Substitutions in an antibody Fv against a Xanthomonas VbhA family antitoxin

Target, an antitoxin VbhA family protein from Xanthomonas: MNANALHAANSAADDRLPAPKTEDELRERIGELESSIAAGEWEGVTYTPAMRDVLKRYALGEIGWSQLGKEIAAGD

Starting Fv, with heavy and light chains each numbered sequentially: VH: EVQLQQSGAELVRAGSSVKMSCKASGYTFTKYVMNWVKQRPGQGLEWIGYINPGNGNAKYNEKFKGKTTLTVDKSSSTAYMQLRSLTSEDSAVYFCARSEDWIFDGVLAYWGQGTTLTVSS VL: DISMTQGTSSLSARLGDRVTISCRASQDITDDLNWYQQKPDGTVSLLIYYAAILRSGVPSRFSGSGSGTDYSLTISTLEQEDIATYFCQQAYDTPWTFGGGTKLEIK

In silico complex, binder last:
């Protein structure tokens, strides 16, 4: 998981999703995160309030997948 | 369908305690925090606190710390709020409200119908 | 604590009017602003969260806008069923806090 987040960092493009306009868009993104968690893709991550905030910012389009990966790899 | 069914209206004497309930159905009870909100006529809405049903940990608005105790019973999917040392200032409608999602714990997506508490002197 | 101010406590409008209800936070809350409707029977419902995300099942005549400290709820075409009190609420930091409410009446 942490290695994948670091490899994603070589992308220079803004990879933020658009800000969601509807609850359906937001829930789809949350479902994808839940699937990643259930699949063990982020093994070793501690889900603190700070980590939940990182996931929230991704779902809201405030950070992209690359930045999400960096912040997950950094711990809290 | 998410539903939050609150216990019935209460008429209690000042100085006593009351415990009200919020029975949840239609979702995984332990996945979402349960909030409690007070509404007095003309004073709007005040957040009392929330409880994480998965671990029983509560966070309180400092204003209500010492006045309230939040608990859950996981086996019946029921959240409880106890108010102690009741005064007329505690006369209000009390709502339970479930968060929108596990990462959006301050978004109160589903509300119970409210429990009216009247404190008599 | 973050205080939330709704500058208008009561507002009258006609059916079909465009209605805007404002809300101001005492600090930047980074769009972490929700809108609730309380019907006359006491029933409370979430309409909008994170400033502009429309809750599933809420009519599209409702919309939210704003940023920083200043936020608005708009009803594009007022209907009879929209008679209610509307509350804003910040979810940026605990304790969660609400505006004082805006009671919407139809003339």
């Amino acid at each position: 998981m942490n290695a994948n987040a670091l490899h994603a960092a070589n992308s220079a493009a803004d990879d933020r999703l658009p800000a969601p306009k509807t609850e359906d868009e937001l829930r789809e993104r949350i479902g994808e995160l839940e699937s990643s968690i259930a699949a063990g893709e982020w093994e070793g991550v501690t889900y603190t309030p700070a980590m939940r905030d990182v996931l929230k910012r991704y779902a809201l389009g405030e950070i992209g997948w690359s930045q999400l990966g960096k912040e997950i790899a950094a711990g809290d | 369908e998410v539903q939050l069914q609150q216990s019935g209206a209460e008429l209690v004497r000042a100085g006593s305690s009351v415990k009200m309930s919020c029975k949840a159905s239609g979702y995984t009870f332990t996945k979402y925090v349960m909030n409690w909100v007070k509404q007095r006529p003309g004073q709007g809405l005040e957040w009392i606190g929330y409880i994480n049903p998965g671990n029983g940990n509560a966070k309180y608005n400092e204003k209500f710390k010492g006045k309230t105790t939040l608990t859950v019973d996981k086996s019946s999917s029921t959240a409880y709020m106890q108010l102690r040392s009741l005064t007329s200032e505690d006369s209000a409608v009390y709502f339970c409200a479930r968060s929108e999602d596990w990462i959006f714990d301050g978004v109160l997506a589903y509300w119970g119908q409210g429990t009216t508490l009247t404190v008599s002197s | 604590d973050i205080s939330m101010t709704q500058g208008t406590s009561s507002l009258s409008a006609r059916l079909g009017d465009r209605v805007t209800i404002s809300c101001r936070a005492s600090q930047d809350i980074t769009d972490d602003l929700n809108w609730y409707q309380q019907k006359p029977d006491g029933t409370v419902s979430l309409l909008i969260y994170y400033a502009a995300i429309l809750r599933s099942g809420v009519p599209s005549r409702f919309s939210g806008s704003g940023s920083g400290t200043d936020y608005s709820l708009t009803i594009s075409t007022l209907e009879q069923e929209d008679i209610a009190t509307y509350f804003c609420q910040q979810a940026y930091d605990t304790p969660w806090t609400f505006g004082g409410g805006t009671k919407l009446e139809i003339k």

All structures and binding changes described here were predicted by computation, not measured.

Trial 1. With the starting design as the reference, tyrosine went in place of heavy Phe104 and leucine in place of light Ser56. Phe104 had rested against target Leu26, Ile30, Lys56 and Leu60, while Ser56 had made a backbone hydrogen bond with target Glu23. Predicted binding was reduced. No reliable pose emerged, so neither substitution could be singled out.

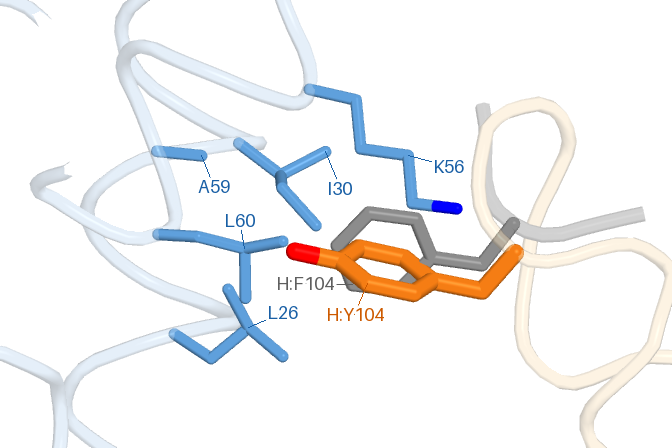
Tyrosine in place of heavy Phe104 near target Leu26, Ile30, Lys56, Ala59 and Leu60, with the old side chain gray, the new one orange and target residues blue. These views use one predicted model apiece and draw its polar contacts as dashes; the text follows the consensus of the predictions, so the two can differ.

Trial 2. This variant had aspartate in place of heavy Trp102, histidine in place of light Asp32 and phenylalanine in place of light Trp96. Trp102 had hydrogen-bonded to target Glu34 and also touched Ile37, Arg52 and Leu55. Asp32 had formed a salt bridge with target Lys56, and Trp96 had no consistent contact. Predicted binding was essentially unchanged, and the reference was kept. Asp102 paired with target Arg52, His32 grazed target Glu62, and light Tyr50, Ile53 and Leu54 gained packing. These gains may have offset the lost tryptophan contacts and salt bridges.

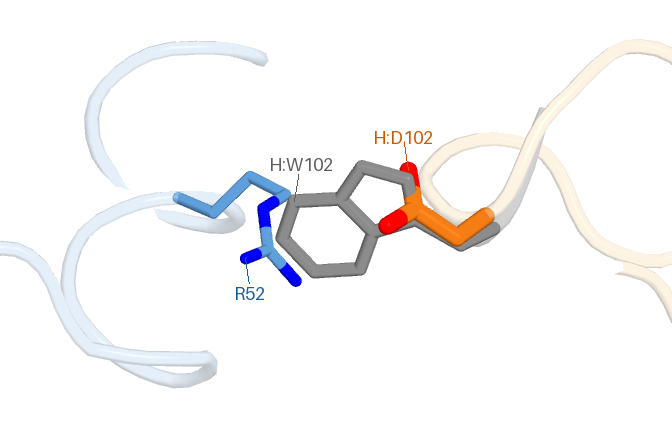
Aspartate in place of heavy Trp102 beside target Arg52, with the old binder superimposed on the new pose.

Trial 3. Arginine went in place of heavy Asp101 and tyrosine in place of heavy Trp102. Asp101 had touched target Ile30 and lain near the like-charged Glu34, the tryptophan's hydrogen-bond partner. The variant was predicted to bind worse and could not be placed with confidence. Any benefit from removing the charge repulsion was apparently outweighed, perhaps by arginine's bulk or tyrosine's smaller ring.

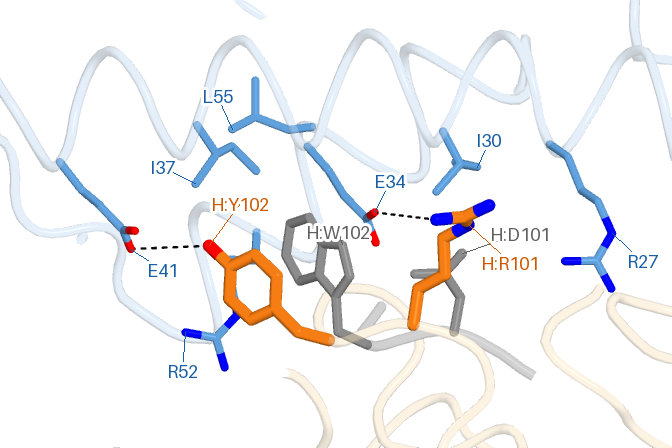
Arginine in place of heavy Asp101 and tyrosine in place of heavy Trp102, near target residues including Ile30, Glu34, Ile37 and Arg52.

Trial 4. Phenylalanine was tried in place of heavy Lys31, with glutamine in place of light Ser56. Lys31, in CDR-H1, had formed a salt bridge with target Glu34, and Ser56 had sat against target Glu23. Predicted binding was reduced, and the pose was uncertain. Phenylalanine cannot pair with a carboxylate as lysine does, though the longer glutamine may also have contributed.

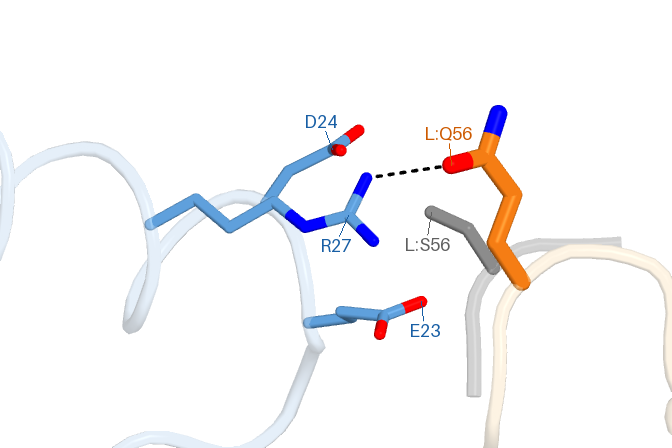
Glutamine in place of light Ser56, with target Glu23, Asp24 and Arg27.

Trial 5. The substitutions were tryptophan in place of heavy Phe104 and lysine in place of light Tyr49. Both old rings had touched target Leu26, and Tyr49, a framework residue, had also hydrogen-bonded to target Glu23. This pair was predicted to bind worse. Without a dependable pose, crowding by tryptophan and loss of the tyrosine's packing remained only possible explanations.

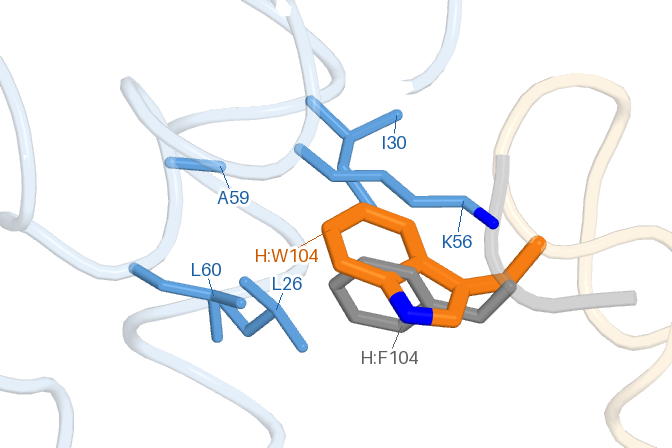
Tryptophan in place of heavy Phe104, among target Leu26, Ile30, Lys56, Ala59 and Leu60.

Trial 6. CDR-L1 received serine in place of light Thr30, which had no regular contact, and histidine in place of light Asp32, the salt-bridge partner of target Lys56. Predicted binding improved, and the variant became the reference. His32 lay against Lys56 and hydrogen-bonded to target Glu62, which Ser30 just brushed. Heavy Trp102, heavy Ile103 and light Tyr50 gained packing with target Tyr47, Leu55 and Pro20, respectively. Histidine may suit a site between opposite charges better than aspartate, although its effect was not isolated.

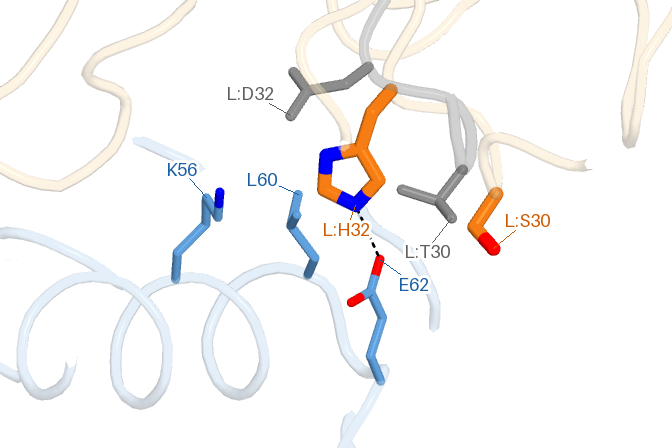
Histidine in place of light Asp32 and serine in place of light Thr30, with target Lys56, Leu60 and Glu62.

Trial 7. Tyrosine again went in place of heavy Phe104, now with serine in place of light Tyr50. Phe104 had occupied the largely nonpolar patch around target Ile30, while Tyr50 had touched target Pro20 and Leu60 and hydrogen-bonded to Glu62. Predicted binding was greatly reduced, with no trustworthy pose. Serine was probably too short to replace Tyr50's contacts, and burying a hydroxyl at heavy 104 may have added a cost.

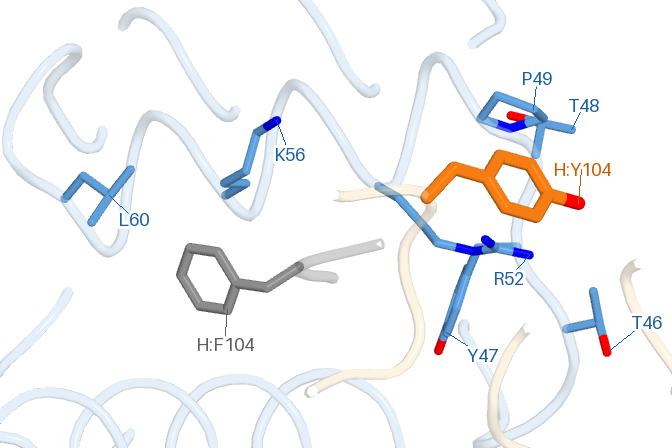
Tyrosine in place of heavy Phe104, overlaid on the earlier pose, with target residues including Tyr47, Pro49, Arg52, Lys56 and Leu60.

Trial 8. CDR-L2 took aspartate in place of light Tyr50 and isoleucine in place of light Leu54. Tyr50 had spanned target Pro20, Leu60 and Glu62, whereas Leu54 had only skimmed target Glu23. The variant was predicted to bind much worse. Its placement was unresolved, but aspartate would plausibly give up the ring's packing and repel Glu62.

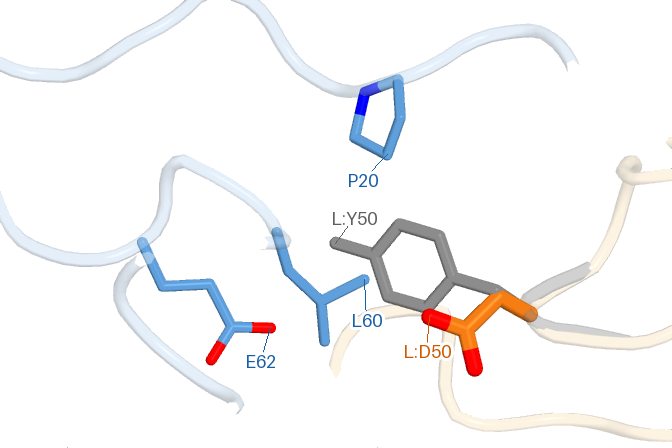
Aspartate in place of light Tyr50, overlaid on the earlier pose, with target Pro20, Leu60 and Glu62.

Trial 9. Leucine was put in place of both heavy Phe104 and light Tyr92. Phe104 had contacted target Leu26, Ile30, Lys56 and Leu60, while Tyr92 had no steady partner. Predicted binding improved greatly, making this the new reference. Leu104 kept only Ile30 and Lys56, and Leu92 scarcely reached Lys56. Heavy Asp105 now packed against target Arg52, and light Ala91 gained a backbone hydrogen bond to Lys56. The smaller side chains may have let both CDR3 loops settle more favorably, but the credit could not be divided.

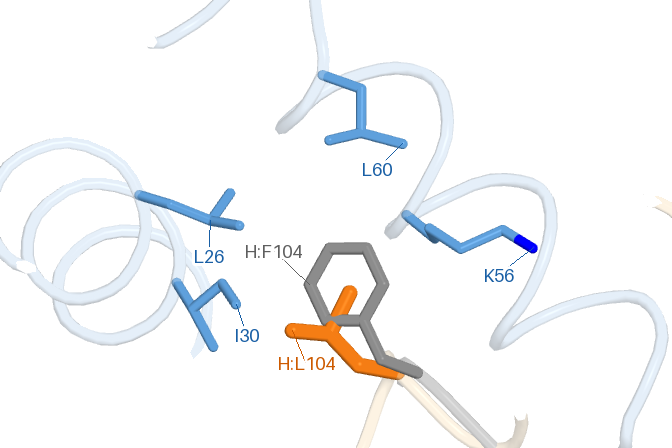
Leucine in place of heavy Phe104, with target Leu26, Ile30, Lys56 and Leu60.

Trial 10. Arginine went in place of heavy Lys31, which had paired with target Glu34, and serine in place of light Ala52, which had no persistent contact. Predicted binding stayed about the same, so neither was carried forward. Arg31 preserved the salt bridge and Ser52 found no partner, suggesting that either positive side chain could serve at heavy 31.

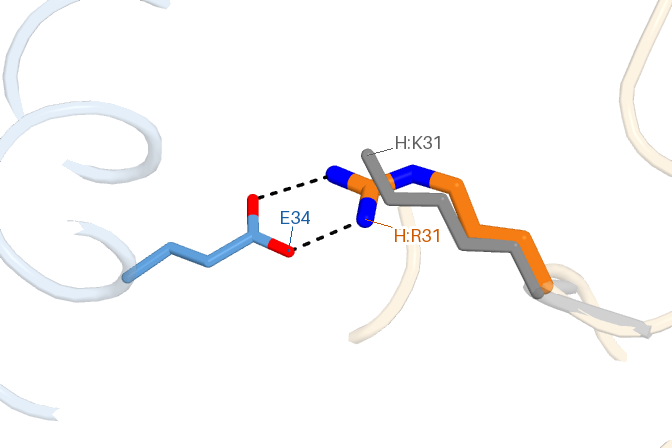
Arginine in place of heavy Lys31, beside target Glu34.

Trial 11. CDR-H3 received methionine in place of heavy Asp105 and glutamate in place of heavy Ala109. Asp105 had packed and formed a salt bridge with target Arg52, while Ala109 had no stable contact. Predicted binding was sharply reduced. The pose shifted, leaving Met105 without a steady partner and breaking the bridge from heavy Lys31 to target Glu34. Glu109 paired with target Arg27 but sat near the like-charged Glu23, and these competing forces may have displaced the binder.

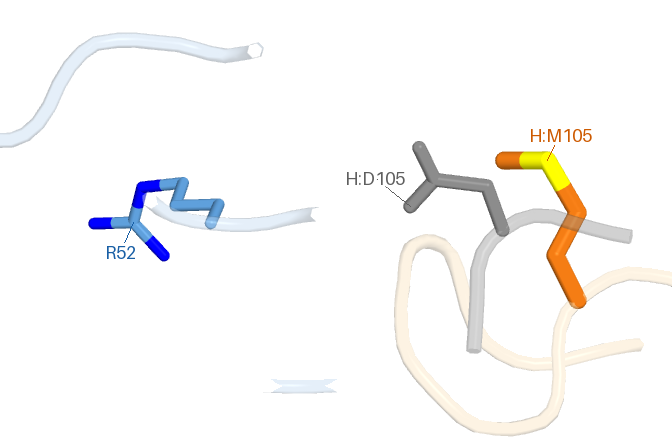
Methionine in place of heavy Asp105, with target Arg52.

Trial 12. Methionine in place of heavy Asp105 was combined with valine in place of light Leu54 and aspartate in place of light Ala91. Asp105 had paired with target Arg52, Leu54 had grazed target Glu23, and Ala91 had made a backbone hydrogen bond with target Lys56. The variant was predicted to bind better and became the reference. Asp91 kept that bond and added a salt bridge to Lys56, which also gained a hydrogen bond with light His32. Met105 lay against target Pro49 and Arg52, while Val54 stayed marginal. Fuller engagement of Lys56 was a likely contributor, and the result suggested that methionine alone did not explain trial 11.

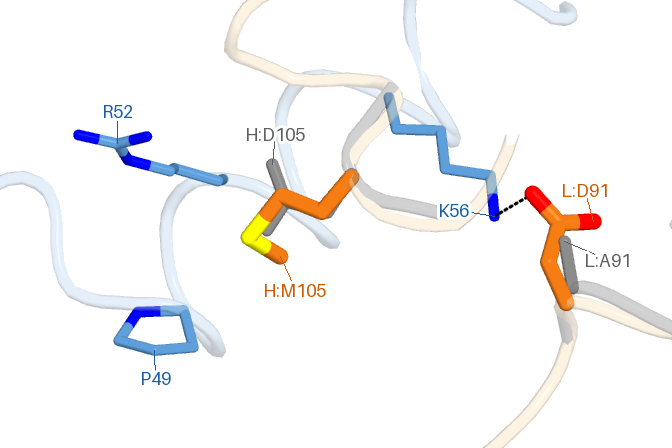
Methionine in place of heavy Asp105 and aspartate in place of light Ala91, with target Pro49, Arg52 and Lys56.

Trial 13. Alanine went in place of heavy Val33 and asparagine in place of light His32. Val33 had lightly touched target Arg52, while His32 had packed against and hydrogen-bonded to target Lys56 and Glu62. Predicted binding was greatly reduced. Asn32 retained only the Lys56 hydrogen bond, packing elsewhere rearranged, and heavy Lys31 lost its salt bridge. Histidine's reach across both charged residues probably mattered, though a cost from Ala33 could not be excluded.

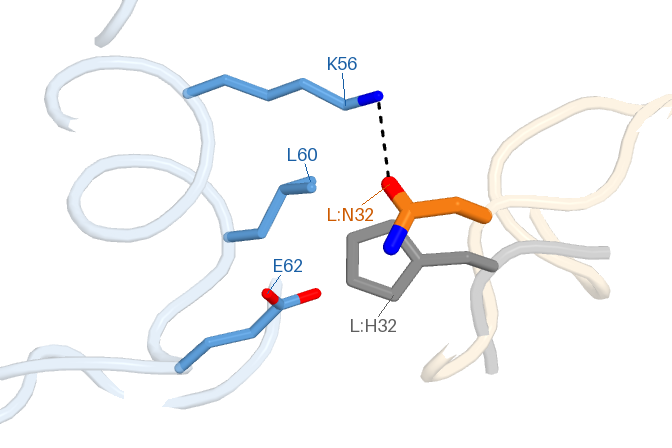
Asparagine in place of light His32, with target Lys56, Leu60 and Glu62.

Trial 14. Tyrosine was tried in place of heavy Leu104, with methionine in place of light Arg55. Leu104 had nestled against target Ile30 and Lys56, and Arg55 had made only glancing contact with target Glu23. The variant was predicted to bind far worse and yielded no convincing pose. Tyrosine may be too large or polar at heavy 104, but it never appeared alone, and removing a positive charge near Glu23 could also have hurt.

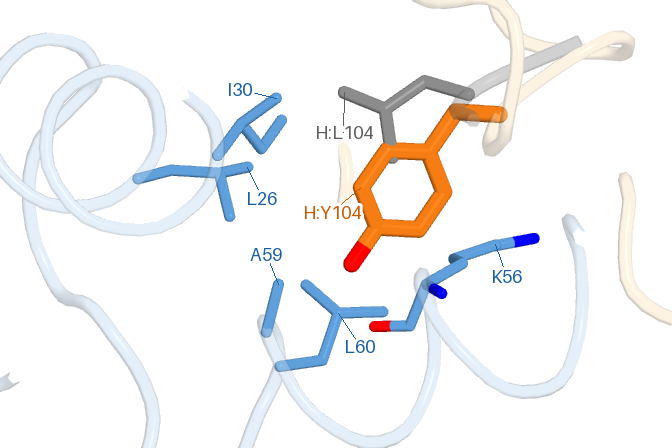
Tyrosine in place of heavy Leu104, overlaid on the earlier pose, with target Leu26, Ile30, Lys56, Ala59 and Leu60.

Trial 15. This variant carried phenylalanine in place of heavy Leu104, glycine in place of light His32 and valine in place of light Ile53. On the target, Leu104 had touched Ile30 and Lys56, His32 had linked Lys56 and Glu62, and Ile53 had covered Pro20, Thr22 and Glu23. Predicted binding was strongly reduced, and no pose was well supported. Earlier references had accommodated phenylalanine, so losing the histidine side chain or shortening Ile53 probably contributed.

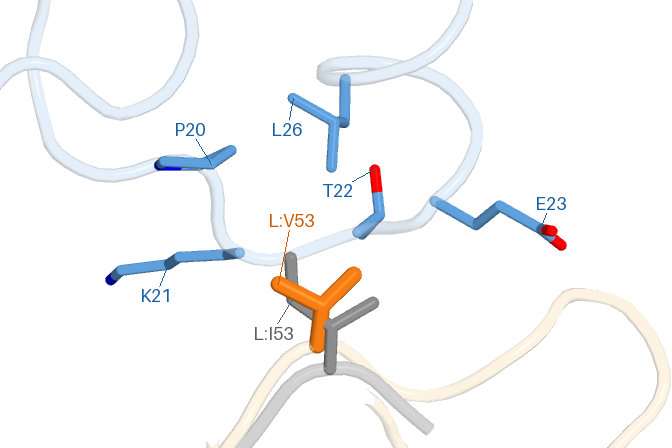
Valine in place of light Ile53, with target Pro20, Lys21, Thr22, Glu23 and Leu26.

The best design came from trial 12. It had a confidently modelled interface and was predicted to bind far better than the start. It carried heavy Leu104 and Met105, and light Ser30, His32, Val54, Asp91 and Leu92.

Final sequence: VH: EVQLQQSGAELVRAGSSVKMSCKASGYTFTKYVMNWVKQRPGQGLEWIGYINPGNGNAKYNEKFKGKTTLTVDKSSSTAYMQLRSLTSEDSAVYFCARSEDWILMGVLAYWGQGTTLTVSS VL: DISMTQGTSSLSARLGDRVTISCRASQDISDHLNWYQQKPDGTVSLLIYYAAIVRSGVPSRFSGSGSGTDYSLTISTLEQEDIATYFCQQDLDTPWTFGGGTKLEIK

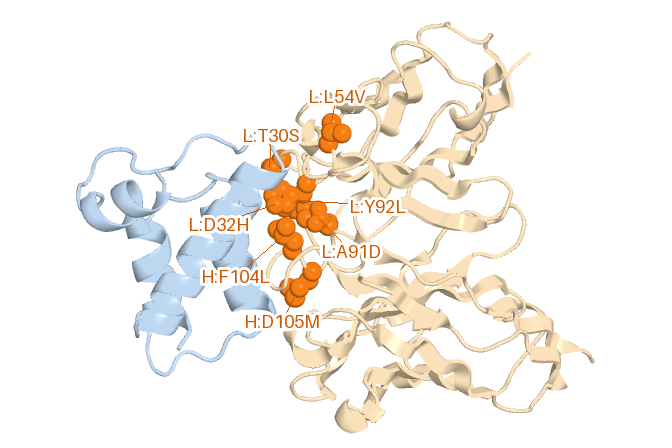
The whole final complex, with the target pale blue, the binder pale orange and side chains that differ from the start as orange spheres.

The predictions favored a hydrophobic CDR-H3 against the target's helices, with heavy Trp102, Ile103, Leu104 and Met105 covering target Ile30, Ile37, Tyr47, Pro49, Arg52, Leu55 and Lys56. Beside it, they favored aspartate at light 91 to pair with Lys56 and histidine at light 32 to link Lys56 with target Glu62. The best design also kept hydrogen-bonding tyrosines at light 49 and 50, a nonpolar light Ile53, a small light Ser56, a positive charge at heavy 31 for target Glu34 and a negative one at heavy 100 for target Arg27. The predictions disfavored variants with tyrosine or tryptophan at heavy 104, asparagine or glycine at light 32, short polar residues at light 50, or glutamate at heavy 109. Because every trial combined substitutions, each single-position preference remained an inference.